# Side-chain substitutions in a minibinder against Rof

The binder covered a largely helical surface of Rof, a bacterial transcriptional antiterminator. Acidic and nonpolar side chains lay side by side on this surface, with strands and loops at its margins. The 86-residue minibinder approached it mainly through its third and fourth helices. All structures and binding effects described here were predicted by computation, and none was measured experimentally.

Target sequence: MDINMAHSLISCDLHDYIEVACMYSYQVRLILKDQSTVEGKAKDILTDAEKREFLLLETESGSQQVELISLDRLQVLTPGARFSEVVFSDTCEP

Starting binder sequence: SIFLIYLLKKKIKKKIKKLLKRFKKKAKKRGFSEKAVERIVELALKEMKSPELKLQAFKRIDRILFDQGRSPESVIKFLNKAIAAQ

Modelled complex:
Amino acid sequence: MDINMAHSLISCDLHDYIEVACMYSYQVRLILKDQSTVEGKAKDILTDAEKREFLLLETESGSQQVELISLDRLQVLTPGARFSEVVFSDTCEP
Amino acid sequence: SIFLIYLLKKKIKKKIKKLLKRFKKKAKKRGFSEKAVERIVELALKEMKSPELKLQAFKRIDRILFDQGRSPESVIKFLNKAIAAQ
Repeated sequence: MDINMAHSLISCDLHDYIEVACMYSYQVRLILKDQSTVEGKAKDILTDAEKREFLLLETESGSQQVELISLDRLQVLTPGARFSEVVFSDTCEP
Repeated sequence: SIFLIYLLKKKIKKKIKKLLKRFKKKAKKRGFSEKAVERIVELALKEMKSPELKLQAFKRIDRILFDQGRSPESVIKFLNKAIAAQ
């Protein structure tokens, strides 16, 4: 299904992996496009009135929301998880 | 206690039954095929290991189908990922 929101940059497949991370409350490391990092427990996906999507993350310093389009990659830190990394940009780390 | 655990499991089973009825009603209103509905229910109820995961699965099924307007096939792909992650 082609969504008229082509600029969203988040495919359904990538969105689904984020949903799985939230469903199992995975501890994750987010690497943002500005190369900063945030770590915490994935909690939920939130959508605002402008249809922007955020990952709700529980960090050591409290809840934080990270917009999905700002993500470069998500790394799973939870031991035994069935996937370890999701890449959201065209840029891949070797 | 074993008695408290039994009561909590019974409460969760009642909630799952209620969510299943709600899902089937919404799916019928949207005209989804009976085969697709049965497959989604099978994945959510038979393949998820715990009652808590079944509840979480129905939360996402509702979001994907009815909030986002995605297809039953898209929900099945999500459910397969969730099952594989167990």

Each mutant was made from the best design so far and compared with it. Substitutions always refer to the binder.

## 1. Ala57→Phe

Ala57, in helix 3, only grazed the target's Met23. Replacing it with phenylalanine gave a predicted loss. The ring made no closer contact with Met23. The binder's Arg63 gained a hydrogen bond to the backbone of target Ile45 but stopped packing on Glu19, and binder Met48 left Met23. The cost may have come from these neighboring shifts rather than from bulk itself.

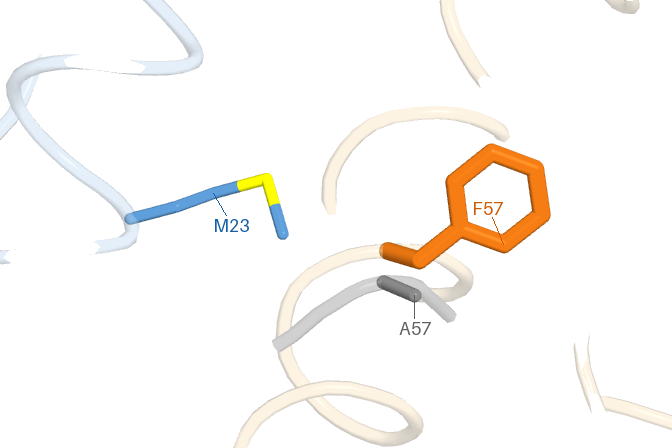
Ala57→Phe beside target Met23, with the old side chain in gray, the new one in orange and target residues in blue. In every panel, a dashed line is a polar contact in that particular model; the text follows the consensus of the predictions, so the two can differ.

## 2. Ala82→Glu

In helix 4, Ala82 lay against the target's Met23 and made a backbone hydrogen bond to its Tyr24. With glutamate here, predicted affinity was far lower, and the binder could not be placed reliably. A longer, charged side chain probably did not suit so close an approach to a nonpolar patch.

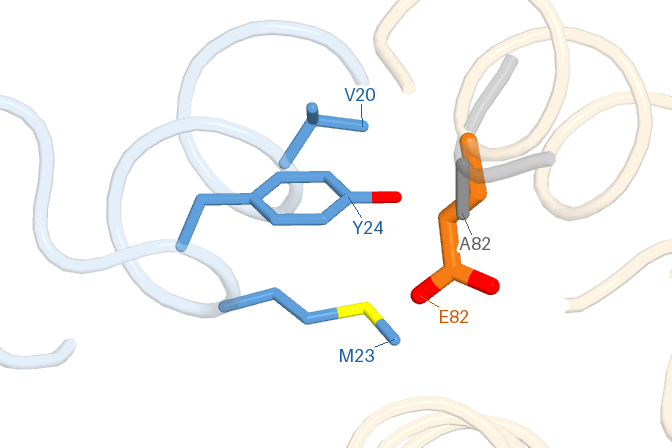
Ala82→Glu with target Val20, Met23 and Tyr24.

## 3. Leu53→Phe + Arg60→Asp + Phe78→His

Leu53 (helix 3) packed on the target's Met23 and Tyr24. Arg60 (helix 3) lay against Met23 and Glu19 and formed a salt bridge with the latter, while Phe78 (helix 4) covered Asp16, Glu19 and Val20. The mutant scored far below the starting design and had no dependable binding pose. Aspartate could have repelled Glu19, and histidine offered a less hydrophobic ring, but the individual effects were not separable here.

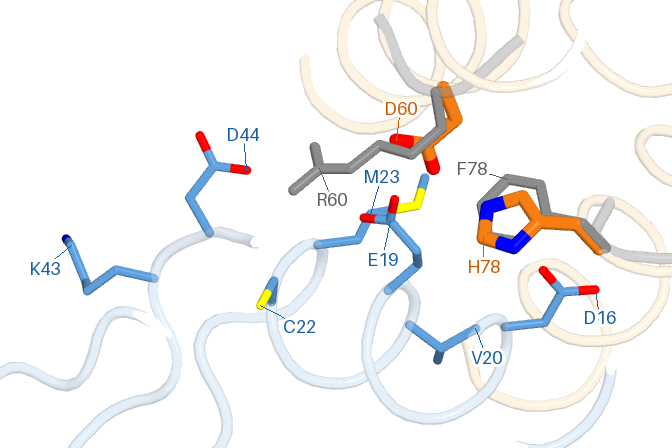
Phe78→His and Arg60→Asp, overlaid on the earlier design's pose, near target Asp16, Glu19, Val20, Met23 and Asp44.

## 4. Ile64→Val

Ile64, in helix 3, made marginal contact with the target's Asp16. Shortening it left predicted affinity essentially unchanged, and the starting design was retained. Valine had no lasting target contact, although binder Gln68 gained hydrogen bonds to His15 and Glu53, and Arg63 to the Ile45 backbone. The missing methyl group had apparently contributed little.

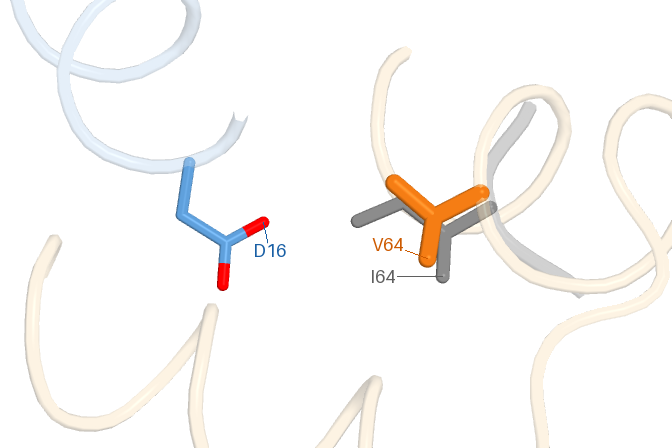
Ile64→Val next to target Asp16.

## 5. Lys81→Ile

From helix 4, Lys81 formed salt bridges with the target's Asp13 and Asp16 and rested against Asp16 and Tyr17. Isoleucine was predicted to impair binding. It packed on Tyr17 and Val20, and binder Lys77 took over the pairing with Asp13. Elsewhere, Arg63 lost its packing on Glu19, and Ala84 its backbone hydrogen bond to target Arg82. Nonpolar contact seemed a poor exchange for a charge that reached both aspartates.

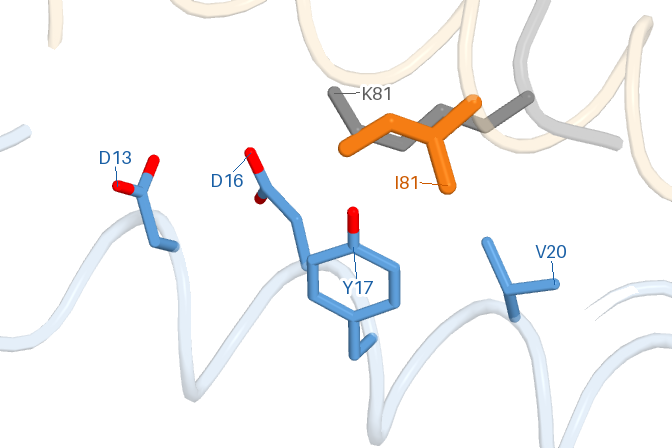
Lys81→Ile among target Asp13, Asp16, Tyr17 and Val20.

## 6. Arg60→Lys + Asn80→Lys + Lys81→Arg

Arg60 contacted the target's Glu19 and Met23, and Lys81 its Asp13, Asp16 and Tyr17. Asn80, in helix 4, had no persistent partner. Together, the substitutions produced a predicted loss. Lys60 paired with Glu19 and Asp44 but no longer packed on Met23, Arg81 kept Asp13 and Tyr17 but missed Asp16, and Lys80 stayed unengaged. Smaller gains and losses occurred around the rim. Conserving charge had not conserved the contacts, suggesting that side-chain shape mattered at one or both of positions 60 and 81.

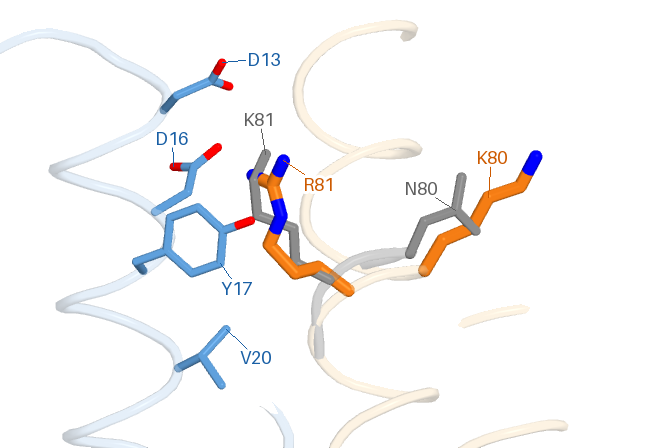
Lys81→Arg and Asn80→Lys with target Asp13, Asp16, Tyr17 and Val20.

## 7. Met48→Leu + Gln68→Ala + Ala84→Pro

The loop residue Met48 packed on the target's Met23. Gln68 (helix 3) brushed His15 and Glu53, and Ala84 (helix 4) made a backbone hydrogen bond to Arg82. This mutant scored about level with the starting design and was not adopted. Leu48 retained Met23 and Arg60 gained contact with Cys22, while Ala68 was disengaged. Pro84 only skimmed Tyr24 and Arg82, and the binder's Ala85 and Gln86 lost their contacts with those residues. Proline may have disturbed the helix end, offsetting a benefit elsewhere.

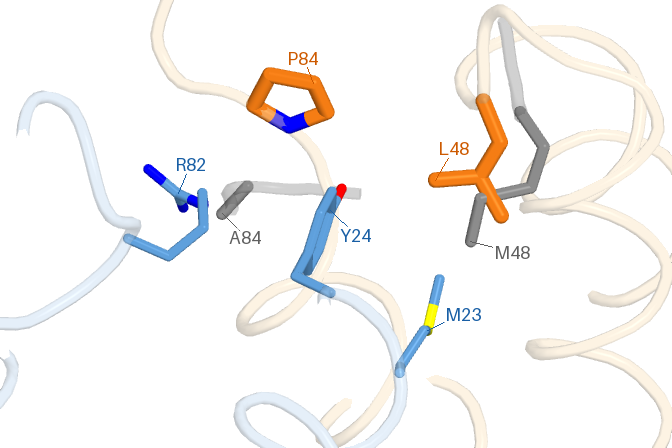
Met48→Leu and Ala84→Pro near target Met23, Tyr24 and Arg82.

## 8. Phe78→Lys

The ring of Phe78 lay across the target's Asp16, Glu19 and Val20. Lysine in its place caused a large predicted loss, leaving the binder's position uncertain. Despite the acids nearby, a flexible, charged chain apparently could not replace a broad nonpolar face resting on Val20 and the aliphatic parts of its neighbors.

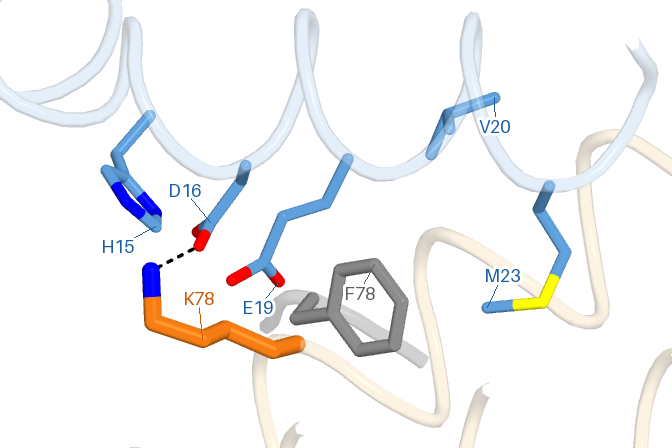
Phe78→Lys with target His15, Asp16, Glu19, Val20 and Met23.

## 9. Met48→Ala

Met48 reached from its loop to the target's Met23. When it was cut back to alanine, predicted affinity was lower. Ala48 made no sustained contact, and at the binder's C-terminus Gln86 left Tyr24 while Ala85 settled against Arg82. The position probably needed a hydrophobic side chain long enough to reach Met23.

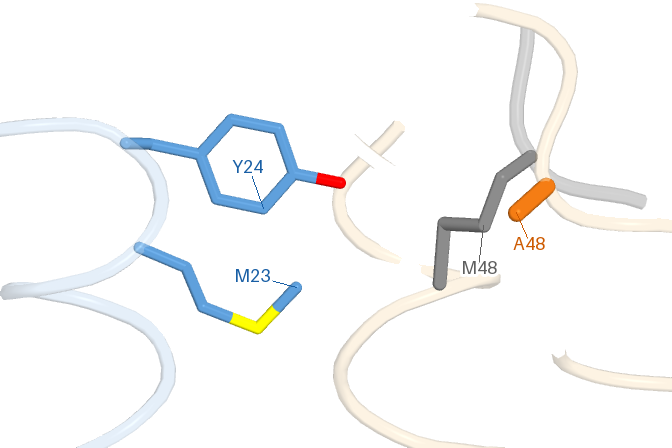
Met48→Ala beside target Met23 and Tyr24.

## 10. Phe78→Glu + Ala82→Gly + Ala84→Glu

All three positions lay in helix 4. Phe78 covered the target's Asp16, Glu19 and Val20, Ala82 met Met23 and Tyr24, and Ala84 hydrogen-bonded through the backbone to Arg82. The combination was predicted to impair binding severely, and no trustworthy complex emerged. Glu78 would have put negative charge between two acids, and Gly82 would have removed a packing methyl group and perhaps loosened the helix. Their separate shares remained unknown.

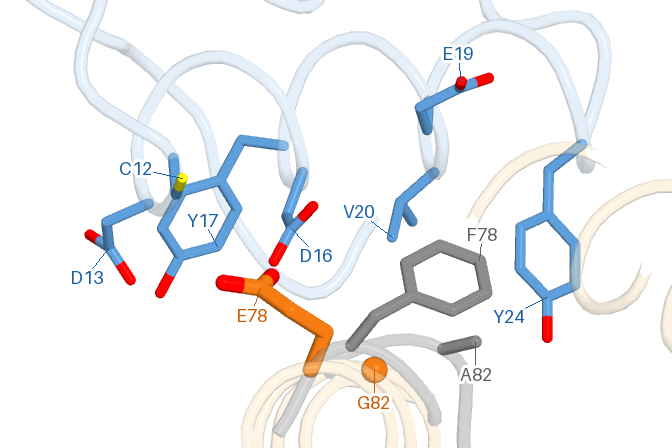
Phe78→Glu and Ala82→Gly, overlaid on the earlier design's pose, with target Asp16, Glu19, Val20 and Tyr24.

## 11. Leu53→Met + Lys81→Ser + Gln86→Ala

Leu53 rested on the target's Met23 and Tyr24, and Lys81 engaged Asp13, Asp16 and Tyr17. The terminal Gln86 packed on Tyr24 and made a backbone hydrogen bond to Arg82. The mutant scored below the starting design. Met53 preserved the packing, Ala86 kept only Tyr24, and Ala85 gained a backbone hydrogen bond to target Tyr26. Ser81 lost hold of the target altogether, making it the likeliest cause, in line with Lys81→Ile, although it was not tested alone.

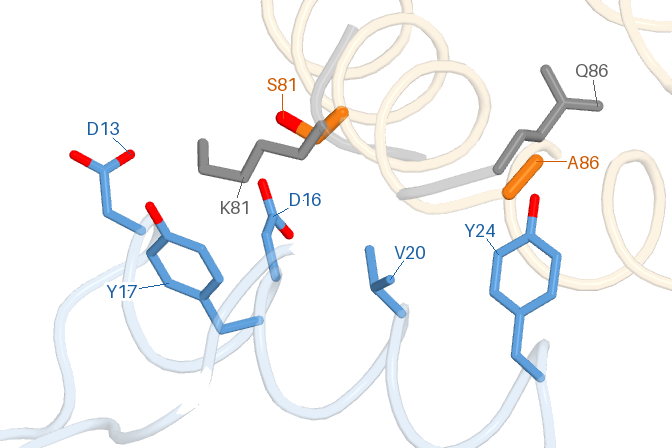
Lys81→Ser and Gln86→Ala with target Asp13, Asp16, Tyr17, Val20 and Tyr24.

## 12. Arg63→Met

Arg63, in helix 3, lay against the target's Glu19 and formed salt bridges with both Glu19 and Asp44. A predicted loss followed its replacement by methionine, which kept only a faint contact with Glu19. Since methionine is also long and flexible, the missing positive charge was the probable reason.

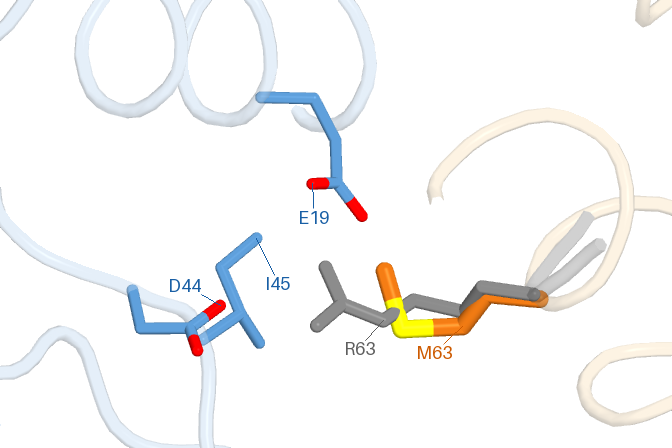
Arg63→Met near target Glu19, Asp44 and Ile45.

## 13. Gln68→Lys + Phe78→Arg + Ala84→Asp

Gln68 lightly touched the target's His15 and Glu53, Phe78 packed over Asp16, Glu19 and Val20, and Ala84 made its backbone hydrogen bond to Arg82. Predicted affinity was much lower for this mutant, whose binding mode was unresolved. Removal of the phenyl ring could have been sufficient, as with Phe78→Lys, so little could be inferred about the other substitutions.

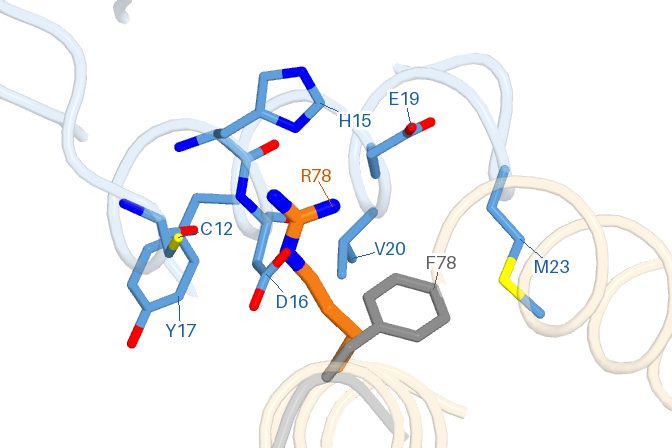
Phe78→Arg, overlaid on the earlier design's pose, with target Asp16, Glu19, Val20 and Met23.

## 14. Phe78→His

Here histidine was the sole substitution, replacing the ring that covered the target's Asp16, Glu19 and Val20. The predicted loss was large, and the binder again lacked a reliable pose. This substitution alone could therefore have accounted for the result of mutant 3. A smaller, polar ring seemed inadequate, pointing to a need for phenylalanine's size and hydrophobicity.

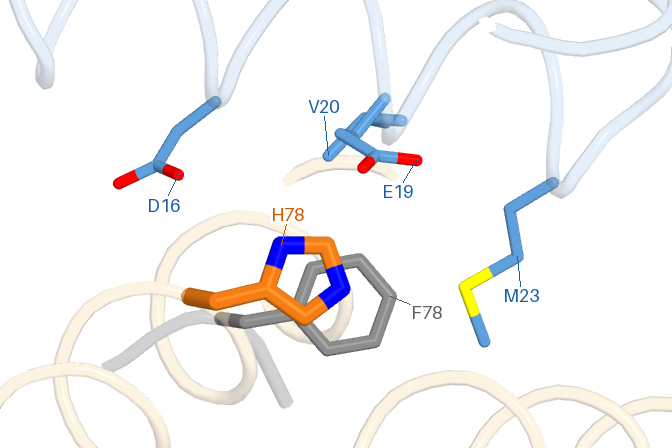
Phe78→His against target Asp16, Glu19, Val20 and Met23.

## 15. Met48→Leu

Met48, the loop residue contacting the target's Met23, was now changed to leucine on its own. The result was a predicted gain, and this mutant became the best design so far. Leu48 packed on the same partner, so the contacts did not explain the difference. Its branched, less flexible chain may have fitted at a lower entropic cost. In mutant 7, the accompanying substitutions had presumably masked this benefit.

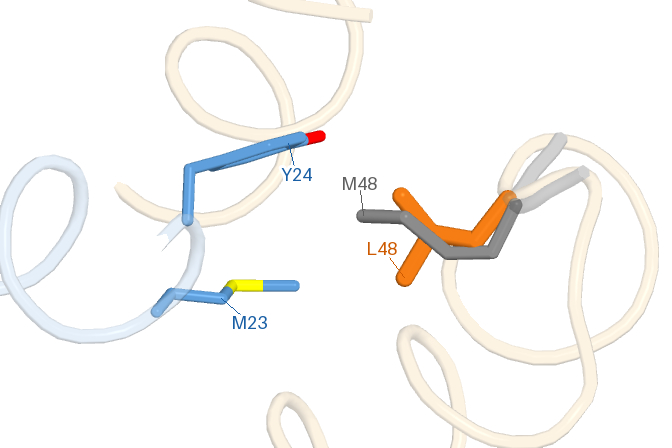
Met48→Leu beside target Met23 and Tyr24.

## 16. Asp67→Arg

Asp67, in helix 3, had no regular contact with the target. Reversing its charge in the Leu48 design made no appreciable difference to predicted affinity, and the substitution was not kept. Arg67 hydrogen-bonded to the backbone of target Ile10, packed on His15 and formed a salt bridge with Glu53. However, binder Lys81 lost its salt bridge with Asp16, which may have cancelled these additions.

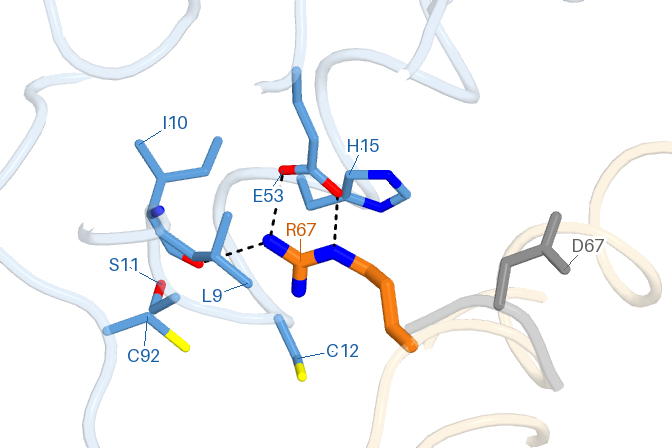
Asp67→Arg, with the old binder overlaid on the new pose, near target Ile10, His15 and Glu53.

## 17. Gln68→Lys

Gln68 sat at the limit of contact with the target's His15 and Glu53. Lysine was predicted to improve binding and was carried forward with Leu48. It packed on His15 and formed a salt bridge with Glu53, while binder Lys81 added packing on Asp13. Unlike Arg67, it reached Glu53 without costing an existing salt bridge, a plausible reason for its advantage.

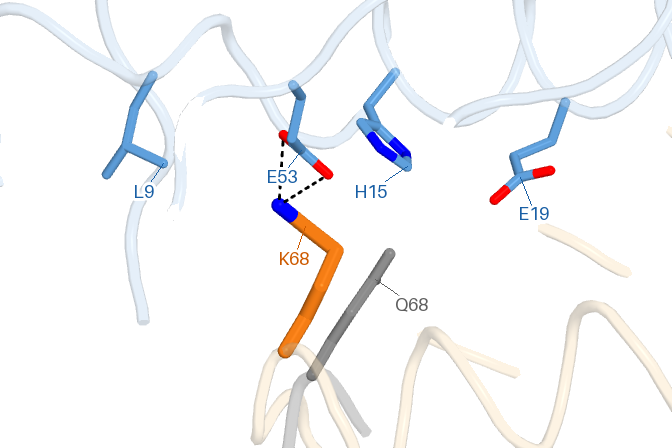
Gln68→Lys with target Leu9, His15, Glu19 and Glu53.

## 18. Ala57→Tyr + Ile64→Leu + Ser74→Thr

These positions were all peripheral: Ala57 grazed the target's Met23, while Ile64 and the helix 4 residue Ser74 grazed Asp16. The mutant scored above the best design so far, and all three substitutions were retained. Tyr57 and Thr74 kept the same light contacts, Leu64 brushed His15 and Glu19, and Arg63 lost its salt bridge with Glu19. The contacts offered no explanation for the gain, and no single substitution could be credited, particularly as phenylalanine alone at position 57 had been unfavorable.

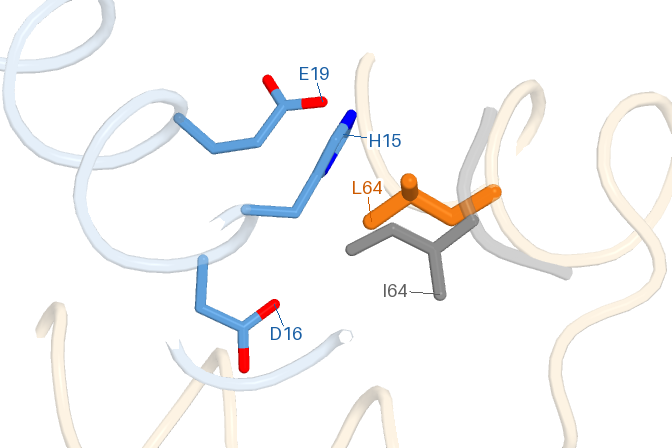
Ile64→Leu near target His15, Asp16 and Glu19.

## The final design and the preferences of Rof

Mutant 18 was the best design overall, carrying Met48→Leu + Ala57→Tyr + Ile64→Leu + Gln68→Lys + Ser74→Thr. Its predicted affinity was far higher than that of the starting design, and its interface was modelled with confidence.

Final binder sequence: SIFLIYLLKKKIKKKIKKLLKRFKKKAKKRGFSEKAVERIVELALKELKSPELKLQYFKRIDRLLFDKGRSPETVIKFLNKAIAAQ

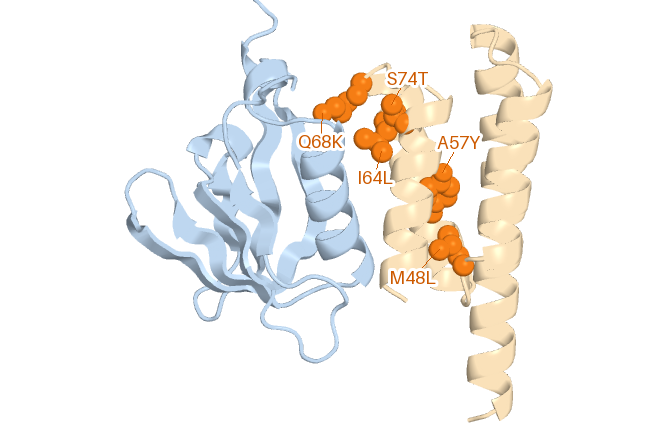
The final complex, with the target in pale blue, the binder in pale orange and side chains differing from the start as orange spheres.

The predictions favored a hydrophobic center. Binder Phe78 covered the target's Asp16, Glu19 and Val20, and every mutant lacking it showed a large predicted loss. The target's Met23 was surrounded by Leu48, Leu53, Gln56, Arg60 and Ala82, and its Tyr24 was met by Leu53, Ala82 and Ala85. At position 48, leucine was preferred to methionine, and methionine to alanine. Position 82 appeared to suit a small nonpolar side chain.

Around this center, the predictions favored positive side chains placed to reach particular target acids: Lys81 for Asp13 and Asp16, Arg60 for Glu19 and Asp44, Arg63 for Asp44, and Lys68 for Glu53. Arg70 also paired with Asp16, although it was never varied. Extra positive charge was not sufficient in itself, as Arg67 showed. The predictions argued against polar or charged residues at position 78, glutamate at 82, truncation at 48, and uncharged replacements at 63 or 81.